# Design review: an antibody Fv against HicA toxin

## The starting interface

The starting design was an antibody Fv modelled across a helix and a neighboring strand of HicA, the toxin of a toxin-antitoxin system from Clostridia. All structures and binding outcomes described here were computed, not measured.

Target sequence: MSNLPHITGPELIRALQRLGFYVARRKGSHNFLPHVEDPTRVAVVATHNGETIPPGTLTAILRTAKITVEELRKYI

Starting design: VH: QITLKESGPTLVKPTQTLTLTCTVSGFSLTDYNVHWIRQPPGKALEWLGVIYLAGYARYNAAFMSRLTITKDNSKNQVVLTMNNMDPVDTATYYCARSEIDQLEFDYWGQGTLVTVSS VL: DIQMTQSPSSLSASVGDRVTITCKASQDIDDGLAWYQQKPGKAPKLLIYDASTRYTGVPDRFSGSGYGTDFTFTISSLQPEDIATYFCQQTYPTDGTFGQGTKLEIK

In silico complex, binder last:
């Protein structure tokens, strides 16, 4: 919870793709990213111009993707 | 300037293995996915597969038994290996990239024609 | 598997004409469709993505529309340099199926 990075949607998508996720579908500003090896690990990331992701939203994304904050930080 | 360039043999005999190299410039393989697509003469484009940022590959189901895609980020190279070539595999082979927030191919290599014949 | 069907397979038109090409998906793909231009001996170029968004540097005469299964590509006023084959591609999922192409010629 504490020490969450301040990142935008595009920055998170790039980090997720370095962690083995890929964009499988895009609808409007929303990107659907399953993991290549485990499709039950899924991130849904909205991209809004220049806006950082709210902390609660980021926490929820990391939970459904099954990624720790420490893992995420390695690829930012 | 963003470029992709395919290199490798232009003539392969039936049953042989094809190896093609895509050399990229102007972007990092840790930032963009790279795809292989082919086009038989006078026919539609066929997507072969992708290598993702993390180094995992996905393949078209029709080719997955014969196909391997790998990459070396430090050499800016993506390698396609296709086993057991047949004359029906004669095509122009392209590599192309996709951006992180787009699912379509914005930059393509010039392509290389590979002919499979005796 | 999603099948992409383009029509017509070939088309002749005069400079200044409005040209329309259609692409039909066998399943609902929302707006997950791209259009490419391929000139003889060259690699395809991306023109339109997300069904209607022009790629950077693409002239205004090129446009796209559609949602679901039926998509349209339009050249509002045909120019001599637009001689090419045009392809649609479904982009959902990312293993991307292409239409068979429409060869456009100038009368």
């Amino acid at each position: 919870m504490s020490n969450l990075p301040h990142i935008t949607g595009p920055e998170l998508i790039r980090a997720l793709q370095r962690l083995g996720f890929y964009v499988a579908r895009r609808k409007g500003s929303h990107n659907f990213l399953p993991h290549v090896e485990d499709p039950t690990r899924v991130a849904v990331v909205a991209t809004h111009n220049g806006e950082t992701i709210p902390p609660g939203t980021l926490t929820a994304i990391l939970r459904t993707a099954k990624i720790t904050v420490e893992e995420l930080r390695k690829y930012i | 300037q963003i470029t992709l360039k395919e290199s490798g043999p232009t003539l392969v005999k039936p049953t042989q293995t094809l190896t093609l190299t895509c050399t990229v410039s102007g972007f990092s393989l840790t930032d963009y996915n790279v795809h292989w697509i082919r086009q038989p003469p006078g026919k539609a484009l066929e997507w072969l597969g992708v290598i993702y940022l993390a180094g995992y590959a996905r393949y078209n189901a029709a080719f997955m038994s014969r196909l391997t895609i790998t990459k070396d980020n430090s050499k800016n190279q993506v390698v396609l290996t296709m086993n057991n070539m047949d004359p029906v595999d004669t095509a122009t082979y392209y590599c192309a990239r996709s951006e992180i927030d787009q699912l379509e191919f914005d930059y393509w290599g010039q392509g290389t024609l590979v002919t499979v014949s005796s | 598997d999603i099948q992409m069907t383009q029509s017509p397979s070939s088309l002749s038109a005069s400079v200044g004409d409005r040209v329309t090409i259609t692409c039909k998906a066998s399943q609902d793909i929302d707006d997950g469709l791209a259009w490419y231009q391929q000139k003889p001996g060259k690699a395809p170029k991306l023109l339109i993505y997300d069904a209607s968004t022009r790629y950077t540097g693409v002239p205004d005469r090129f446009s796209g529309s559609g949602y679901g299964t039926d998509f349209t590509f339009t050249i509002s006023s045909l120019q001599p340099e637009d001689i090419a084959t045009y392809f649609c591609q479904q982009t959902y999922p990312t293993d991307g199926t292409f239409g068979q192409g429409t060869k456009l010629e100038i009368k």

The prefixes H: and L: mark the binder's heavy and light chains, and target residues carry no prefix. Numbering is sequential along each chain.

The heavy chain covered Arg14, Gln17 and Arg18 on the helix and reached loop residues Tyr22 and Val36. The light chain met the strand at Ala24, Arg25 and Arg26. Each candidate was built from and compared with the incumbent, the best design up to that point.

## The target's loops and strand

The first candidate combined H:p.Tyr56Ile, H:p.Leu103Met and L:p.Asp30Ile. H:Tyr56 had lain against Gly20, Val36 and Glu37, hydrogen bonding to the last, while H:Leu103 touched Val23 and L:Asp30 formed a salt bridge with Arg25. The candidate came out far behind in the prediction and could not be placed reliably. Removing the hydroxyl and the charge may have hurt, but no change was tested alone.

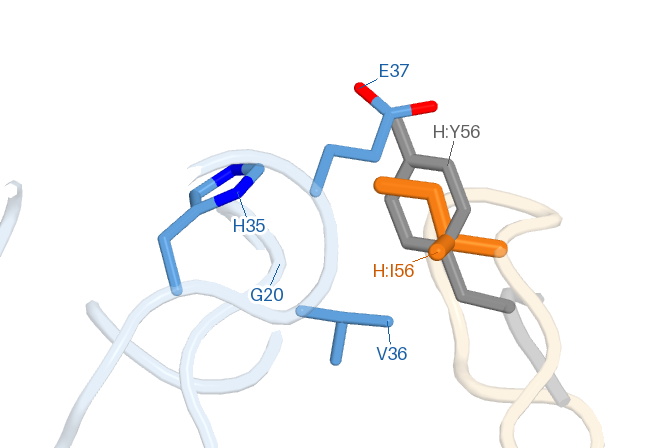
H:p.Tyr56Ile is shown with the old side chain in gray, the new one in orange, and target residues Gly20, His35, Val36 and Glu37 in blue. These views use one predicted model apiece and draw its polar contacts as dashes; the description keeps to bonds found in a majority of the models.

L:p.Thr94Ile put a larger, nonpolar side chain where a CDR-L3 threonine had rested on Ala24. The prediction was essentially unchanged, so the starting design stayed. Isoleucine only grazed Ala24, suggesting that its extra bulk found little to cover.

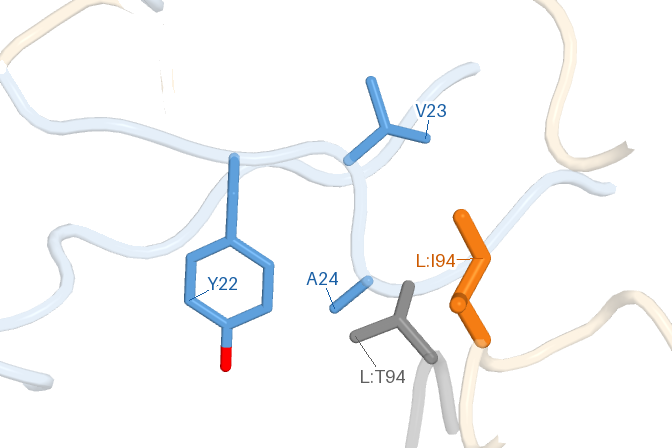
L:p.Thr94Ile is shown beside target residues Tyr22, Val23 and Ala24.

L:p.Asp31Leu in CDR-L1 and L:p.Tyr49Phe in the framework altered residues that had only brushed Arg26. The calculation strongly disfavored the pair and gave no dependable placement. Such faint contacts did not explain the loss, though an acid and a hydroxyl may have given the arginine favorable surroundings.

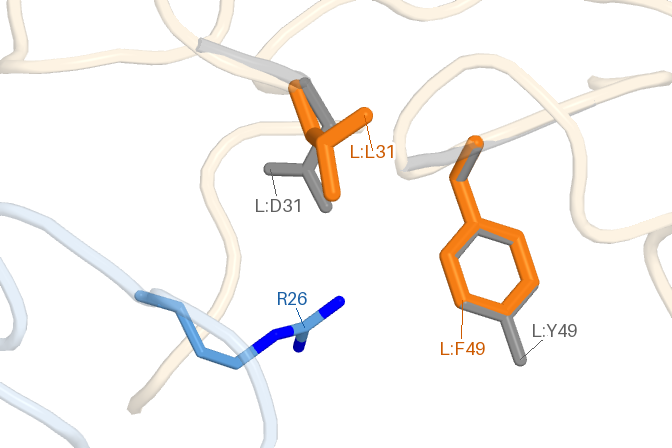
L:p.Asp31Leu and L:p.Tyr49Phe are laid onto the earlier design's pose near target Arg26.

## The helix and the CDR-H1 and CDR-H2 loops

H:p.Asn33Gln was paired with H:p.Ala54Leu. H:Asn33 had hydrogen bonded to Gln17, and H:Ala54 had shared a backbone hydrogen bond with Gln17 while touching Arg18. The modelled interaction became much weaker, with no settled arrangement. Both replacements were larger, so either might have crowded the helix.

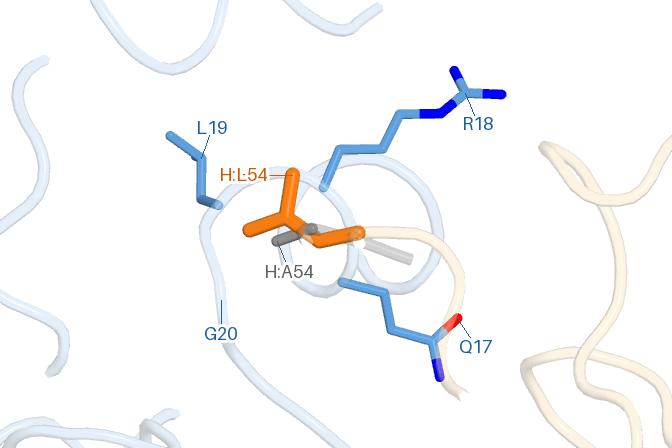
H:p.Ala54Leu is shown with target residues Gln17, Arg18, Leu19 and Gly20.

The next candidate carried H:p.Leu53Gly and L:p.Tyr92Phe. H:Leu53 had leaned on Gln17 and Arg18, while L:Tyr92 lay along Arg25 and Arg26 and hydrogen bonded to the Arg26 backbone. It was far inferior by the score, and its position was uncertain. Losing the leucine side chain, the tyrosine hydroxyl or both could have been responsible.

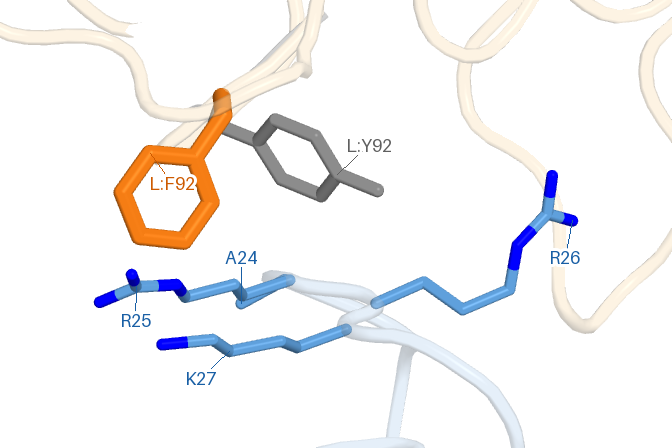
L:p.Tyr92Phe is laid onto the earlier design's pose beside target Ala24, Arg25, Arg26 and Lys27.

H:p.Leu53Asn changed only the leucine resting on Gln17 and Arg18. This candidate fell far behind in the prediction, leaving no trustworthy contacts to inspect. Asparagine is polar and somewhat smaller, which suggested that the position needed nonpolar surface against the carbon stems of those target side chains.

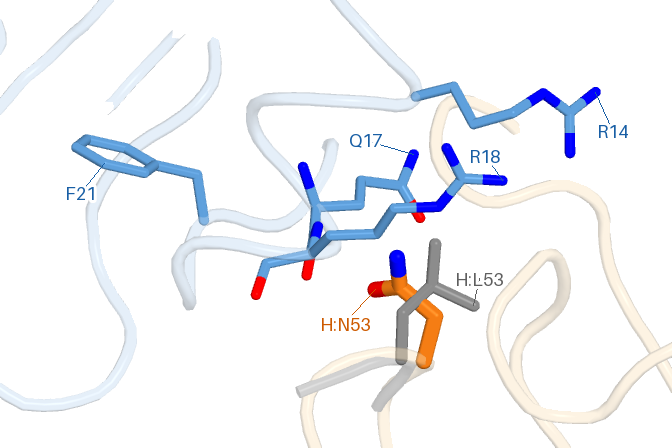
H:p.Leu53Asn is laid onto the earlier design's pose among target Arg14, Gln17, Arg18 and Phe21.

H:p.Thr30Asn replaced a CDR-H1 residue whose backbone had hydrogen bonded to Arg18. It came out about level in the calculation and was not kept. The bond survived, as a main-chain contact often can. Asparagine also touched Arg18, and H:Asp101 reached Ile13, without evident benefit.

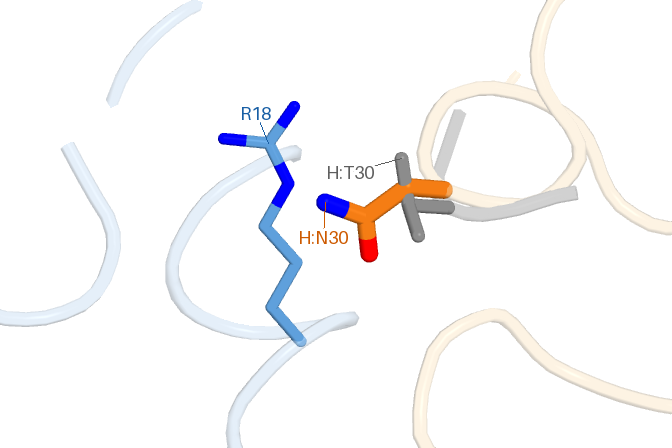
H:p.Thr30Asn is shown next to target Arg18.

H:p.Tyr52Ser and L:p.Asp31Ile replaced a ring lying on Tyr22 and Val36 and an acid at the fringe of Arg26. The modelled interaction got weaker. Neither new residue held a lasting contact, and the hydrogen bonds from H:Ala54 to Gln17 and H:Tyr56 to Glu37 disappeared, although L:Asp30 gained one to the Gly28 backbone. The ring may have helped seat CDR-H2, but its effect was not isolated.

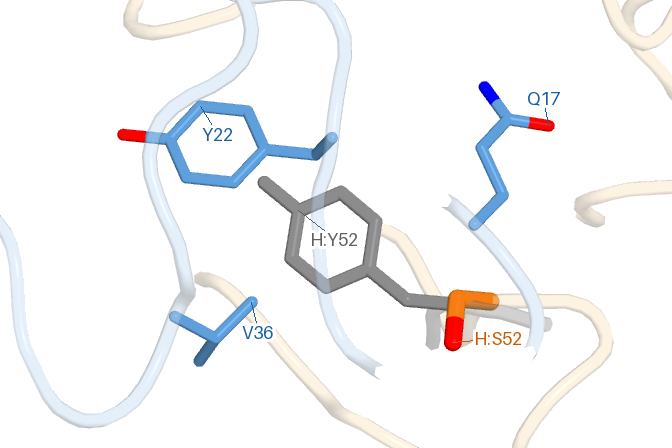
H:p.Tyr52Ser is shown with target residues Gln17, Tyr22 and Val36.

H:p.Asp31Arg reversed the charge of a residue that had formed salt bridges with Arg14 and Arg18 and bonded to Arg14 through its backbone. The calculation disfavored it. The arginine scarcely reached Arg18, and H:Tyr56 lost its bond to Glu37. Repulsion from the positively charged helix was a likely cause.

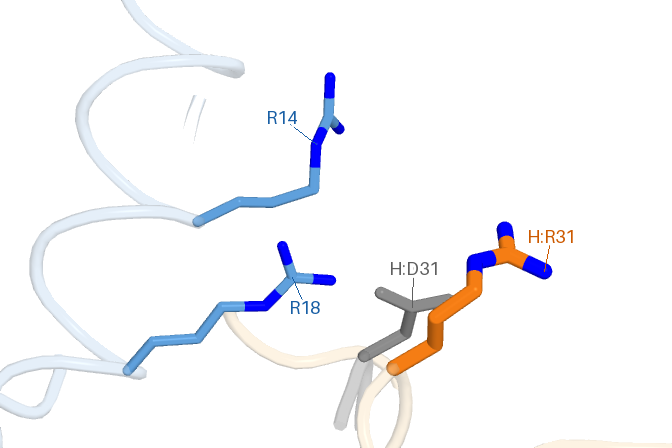
H:p.Asp31Arg is shown with target Arg14 and Arg18.

H:p.Leu53Phe placed an aromatic ring where leucine had met Gln17 and Arg18. It came out ahead in the prediction and became the incumbent. Phenylalanine kept those contacts and extended to Arg14, while H:Arg58 reached Val36. The broad ring probably suited the helix's long side chains well enough to outweigh the lost polar links from H:Thr30 and H:Asp31 to Arg18 and from H:Asn33 to Gln17.

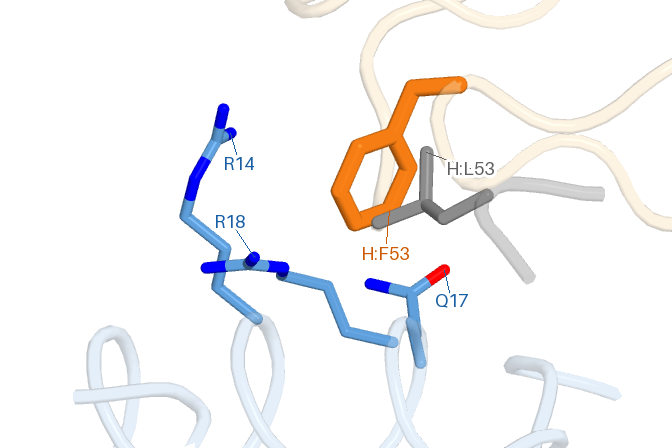
H:p.Leu53Phe is shown with target residues Arg14, Gln17 and Arg18.

## CDR-H3, CDR-L3 and neighboring CDR-H2

H:p.Asp101Gln, L:p.Pro93Thr and L:p.Thr94Val were made together. In the incumbent, H:Asp101 had skimmed Ile13, Val23 and Arg26, L:Pro93 had grazed Ala24, and L:Thr94 had rested on Tyr22 and Ala24. The modelled interaction stayed about as strong, and the changes were not adopted.

H:Gln101 touched Pro10 and bonded to Arg26 through its backbone, L:Thr93 brushed Ala24 and Arg25, and L:Val94 lay on Ala24, bonding backbone to backbone. Elsewhere, hydrogen bonds formed with Tyr22 and Arg26 while some packing on Arg18 and Val36 went, so gains and losses may have cancelled.

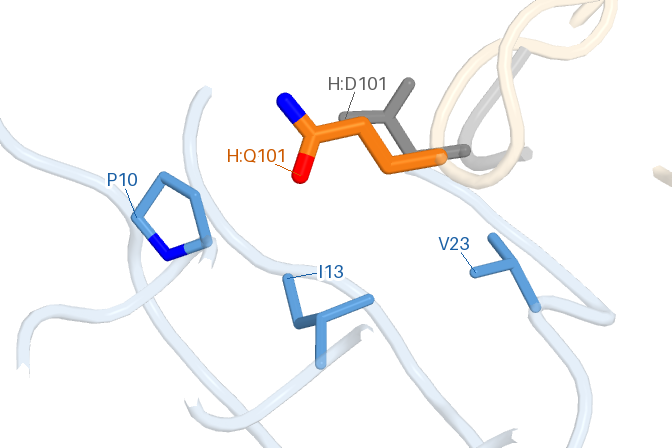
H:p.Asp101Gln is shown with target residues Pro10, Ile13 and Val23.

Another candidate joined H:p.Arg58Lys, L:p.Pro93Gly and L:p.Gly96Ala. H:Arg58 had contacted Tyr22 and Val36, L:Pro93 had barely met Ala24, and L:Gly96 had no regular partner. By the score it was markedly inferior. Lysine kept only Tyr22, the other new residues added no contacts, and L:Thr94 gained a bond to the Val23 backbone. Lysine's shorter reach or a more flexible CDR-L3 might explain the drop.

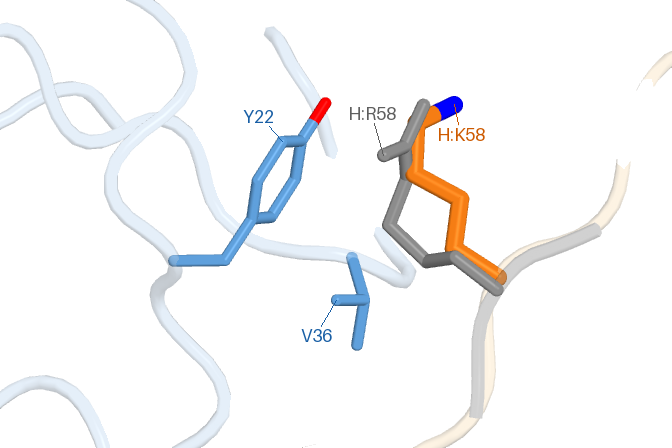
H:p.Arg58Lys is shown beside target Tyr22 and Val36.

H:p.Tyr52Phe, H:p.Ala54Arg and H:p.Gln102Phe altered residues that had touched Tyr22, Arg18 and, faintly, Arg26, respectively. The calculation disfavored this set heavily. Each replacement kept its partner, and H:Ile100 and H:Leu103 added packing, so the contacts did not account for the result. A new positive charge beside Arg18 was one possible cause.

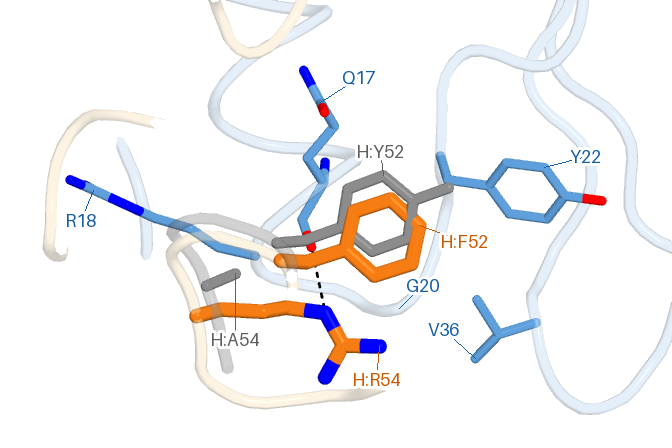
H:p.Ala54Arg and H:p.Tyr52Phe are shown with target Gln17, Arg18, Gly20, Tyr22 and Val36.

H:p.Asp101Gln and L:p.Pro93Thr were then combined with L:p.Tyr55Phe. The aspartate had lightly touched Ile13, Val23 and Arg26, and the proline Ala24, while the CDR-L2 tyrosine had no persistent contact. The modelled interaction got stronger, and all three changes joined H:Phe53 in the incumbent.

H:Gln101 lay against Pro10 and Ile13 and hydrogen bonded to the Pro10 backbone. L:Thr93 grazed Ala24 and Arg25, and L:Phe55 remained unengaged. H:Arg58 gained a bond to Tyr22, H:Leu103 settled on Arg26, and L:Tyr92 exchanged a bond to Arg25 for a backbone pairing with Arg26. Glutamine is longer than aspartate and can donate a hydrogen bond, which plausibly helped, though no single change could be credited.

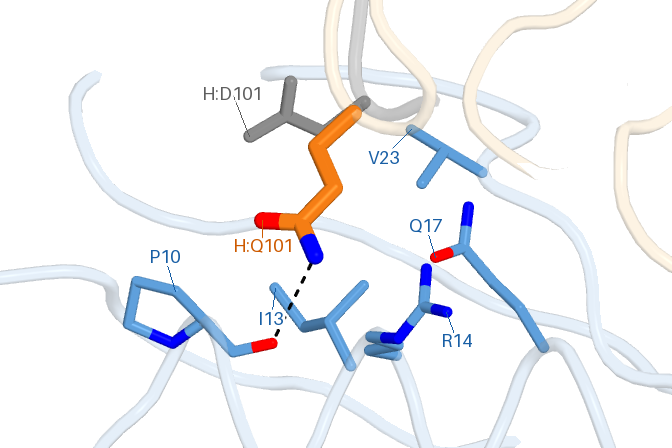
H:p.Asp101Gln is shown among target Pro10, Ile13, Arg14, Gln17 and Val23.

L:p.Thr94Val was next made alone, replacing a threonine that sat on Ala24 and paired with its backbone. It came out behind in the prediction. Valine kept those contacts, but H:Gln101 lost its hold on Pro10, even as contacts appeared at Arg14 and Lys27. A small shift of the whole Fv seemed possible. This change may also have masked a gain when it first accompanied H:Gln101 and L:Thr93.

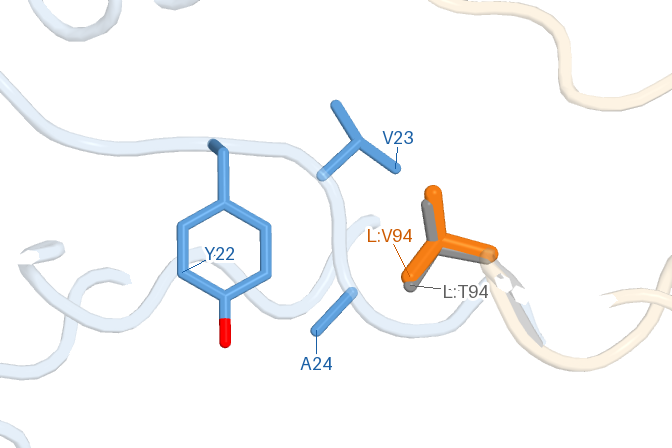
L:p.Thr94Val is shown beside target residues Tyr22, Val23 and Ala24.

## The surface around Arg14 and Gln17

H:p.Tyr52Arg and H:p.Phe53Ala replaced the ring on Tyr22 and the ring spanning Arg14, Gln17 and Arg18. The modelled interaction weakened sharply, and no reliable complex emerged. This fitted a need for nonpolar bulk at H:53, although the added positive charge could also have contributed.

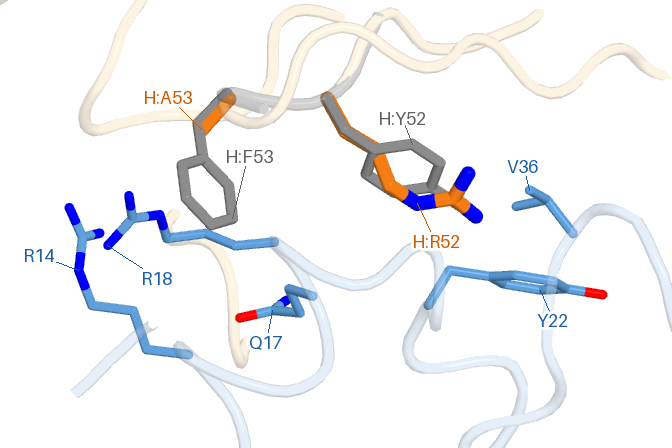
H:p.Phe53Ala and H:p.Tyr52Arg are laid onto the earlier design's pose with target Arg14, Gln17, Arg18, Tyr22 and Val36.

H:p.Ile100Gln came with L:p.Gly96Ala. H:Ile100 had pressed against Arg14 and bonded to Gln17 through its backbone, whereas L:Gly96 had no stable contact. The candidate was superior by the score, and both changes were kept. H:Gln100 retained the Gln17 bond and added one to Arg14, while L:Thr94 reached Tyr22. The amide probably suited the arginine's polar end, though L:Ala96, still without a steady partner, might have helped by shaping its loop.

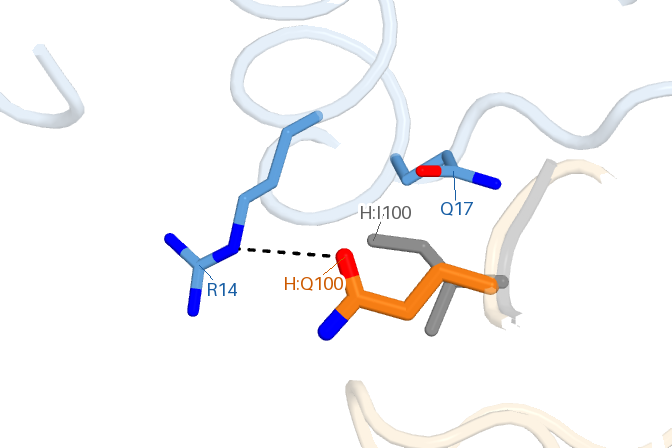
H:p.Ile100Gln is shown with target Arg14 and Gln17.

## The whole interface

That candidate was the best overall, far ahead of the start in the prediction and with a confidently modelled interface. It carried H:p.Leu53Phe, H:p.Ile100Gln, H:p.Asp101Gln, L:p.Tyr55Phe, L:p.Pro93Thr and L:p.Gly96Ala.

Final design: VH: QITLKESGPTLVKPTQTLTLTCTVSGFSLTDYNVHWIRQPPGKALEWLGVIYFAGYARYNAAFMSRLTITKDNSKNQVVLTMNNMDPVDTATYYCARSEQQQLEFDYWGQGTLVTVSS VL: DIQMTQSPSSLSASVGDRVTITCKASQDIDDGLAWYQQKPGKAPKLLIYDASTRFTGVPDRFSGSGYGTDFTFTISSLQPEDIATYFCQQTYTTDATFGQGTKLEIK

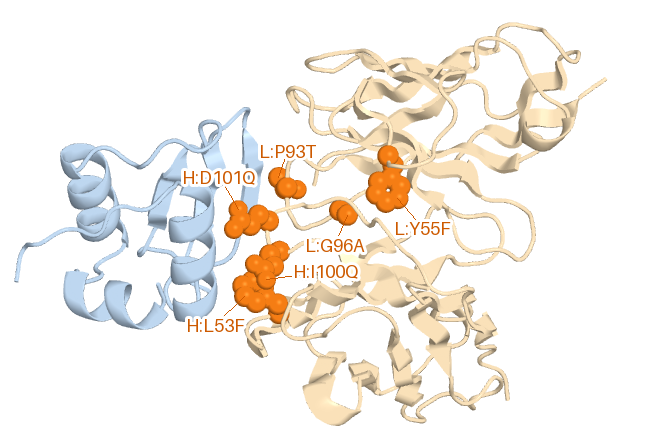
The final complex is shown with the target in pale blue, the binder in pale orange, and side chains that differ from the start as orange spheres.

On the helix, the predictions favored a large nonpolar side chain at H:53 across Arg14, Gln17 and Arg18, and phenylalanine there was the only gain traced to a single change. They also favored candidates with glutamine at H:100 and H:101, offering neutral hydrogen bonds to Arg14 and the Pro10 backbone.

Over the loops, the favored design kept aromatic H:Tyr52 and long H:Arg58 on Tyr22, with H:Tyr56 on Gly20 and Val36. Along the strand, L:Tyr92 and L:Thr94 paired with the backbones of Arg26 and Ala24, H:Gln102 and H:Leu103 met Arg26, and acidic L:Asp30 formed a salt bridge with Lys27.

The calculations argued against asparagine at H:53, arginine at H:31 and valine at L:94. With less certainty, because the changes came in groups, they also disfavored shrinking H:53, enlarging H:54, removing the CDR-H2 tyrosine rings, and replacing light-chain acids near the basic strand with nonpolar residues.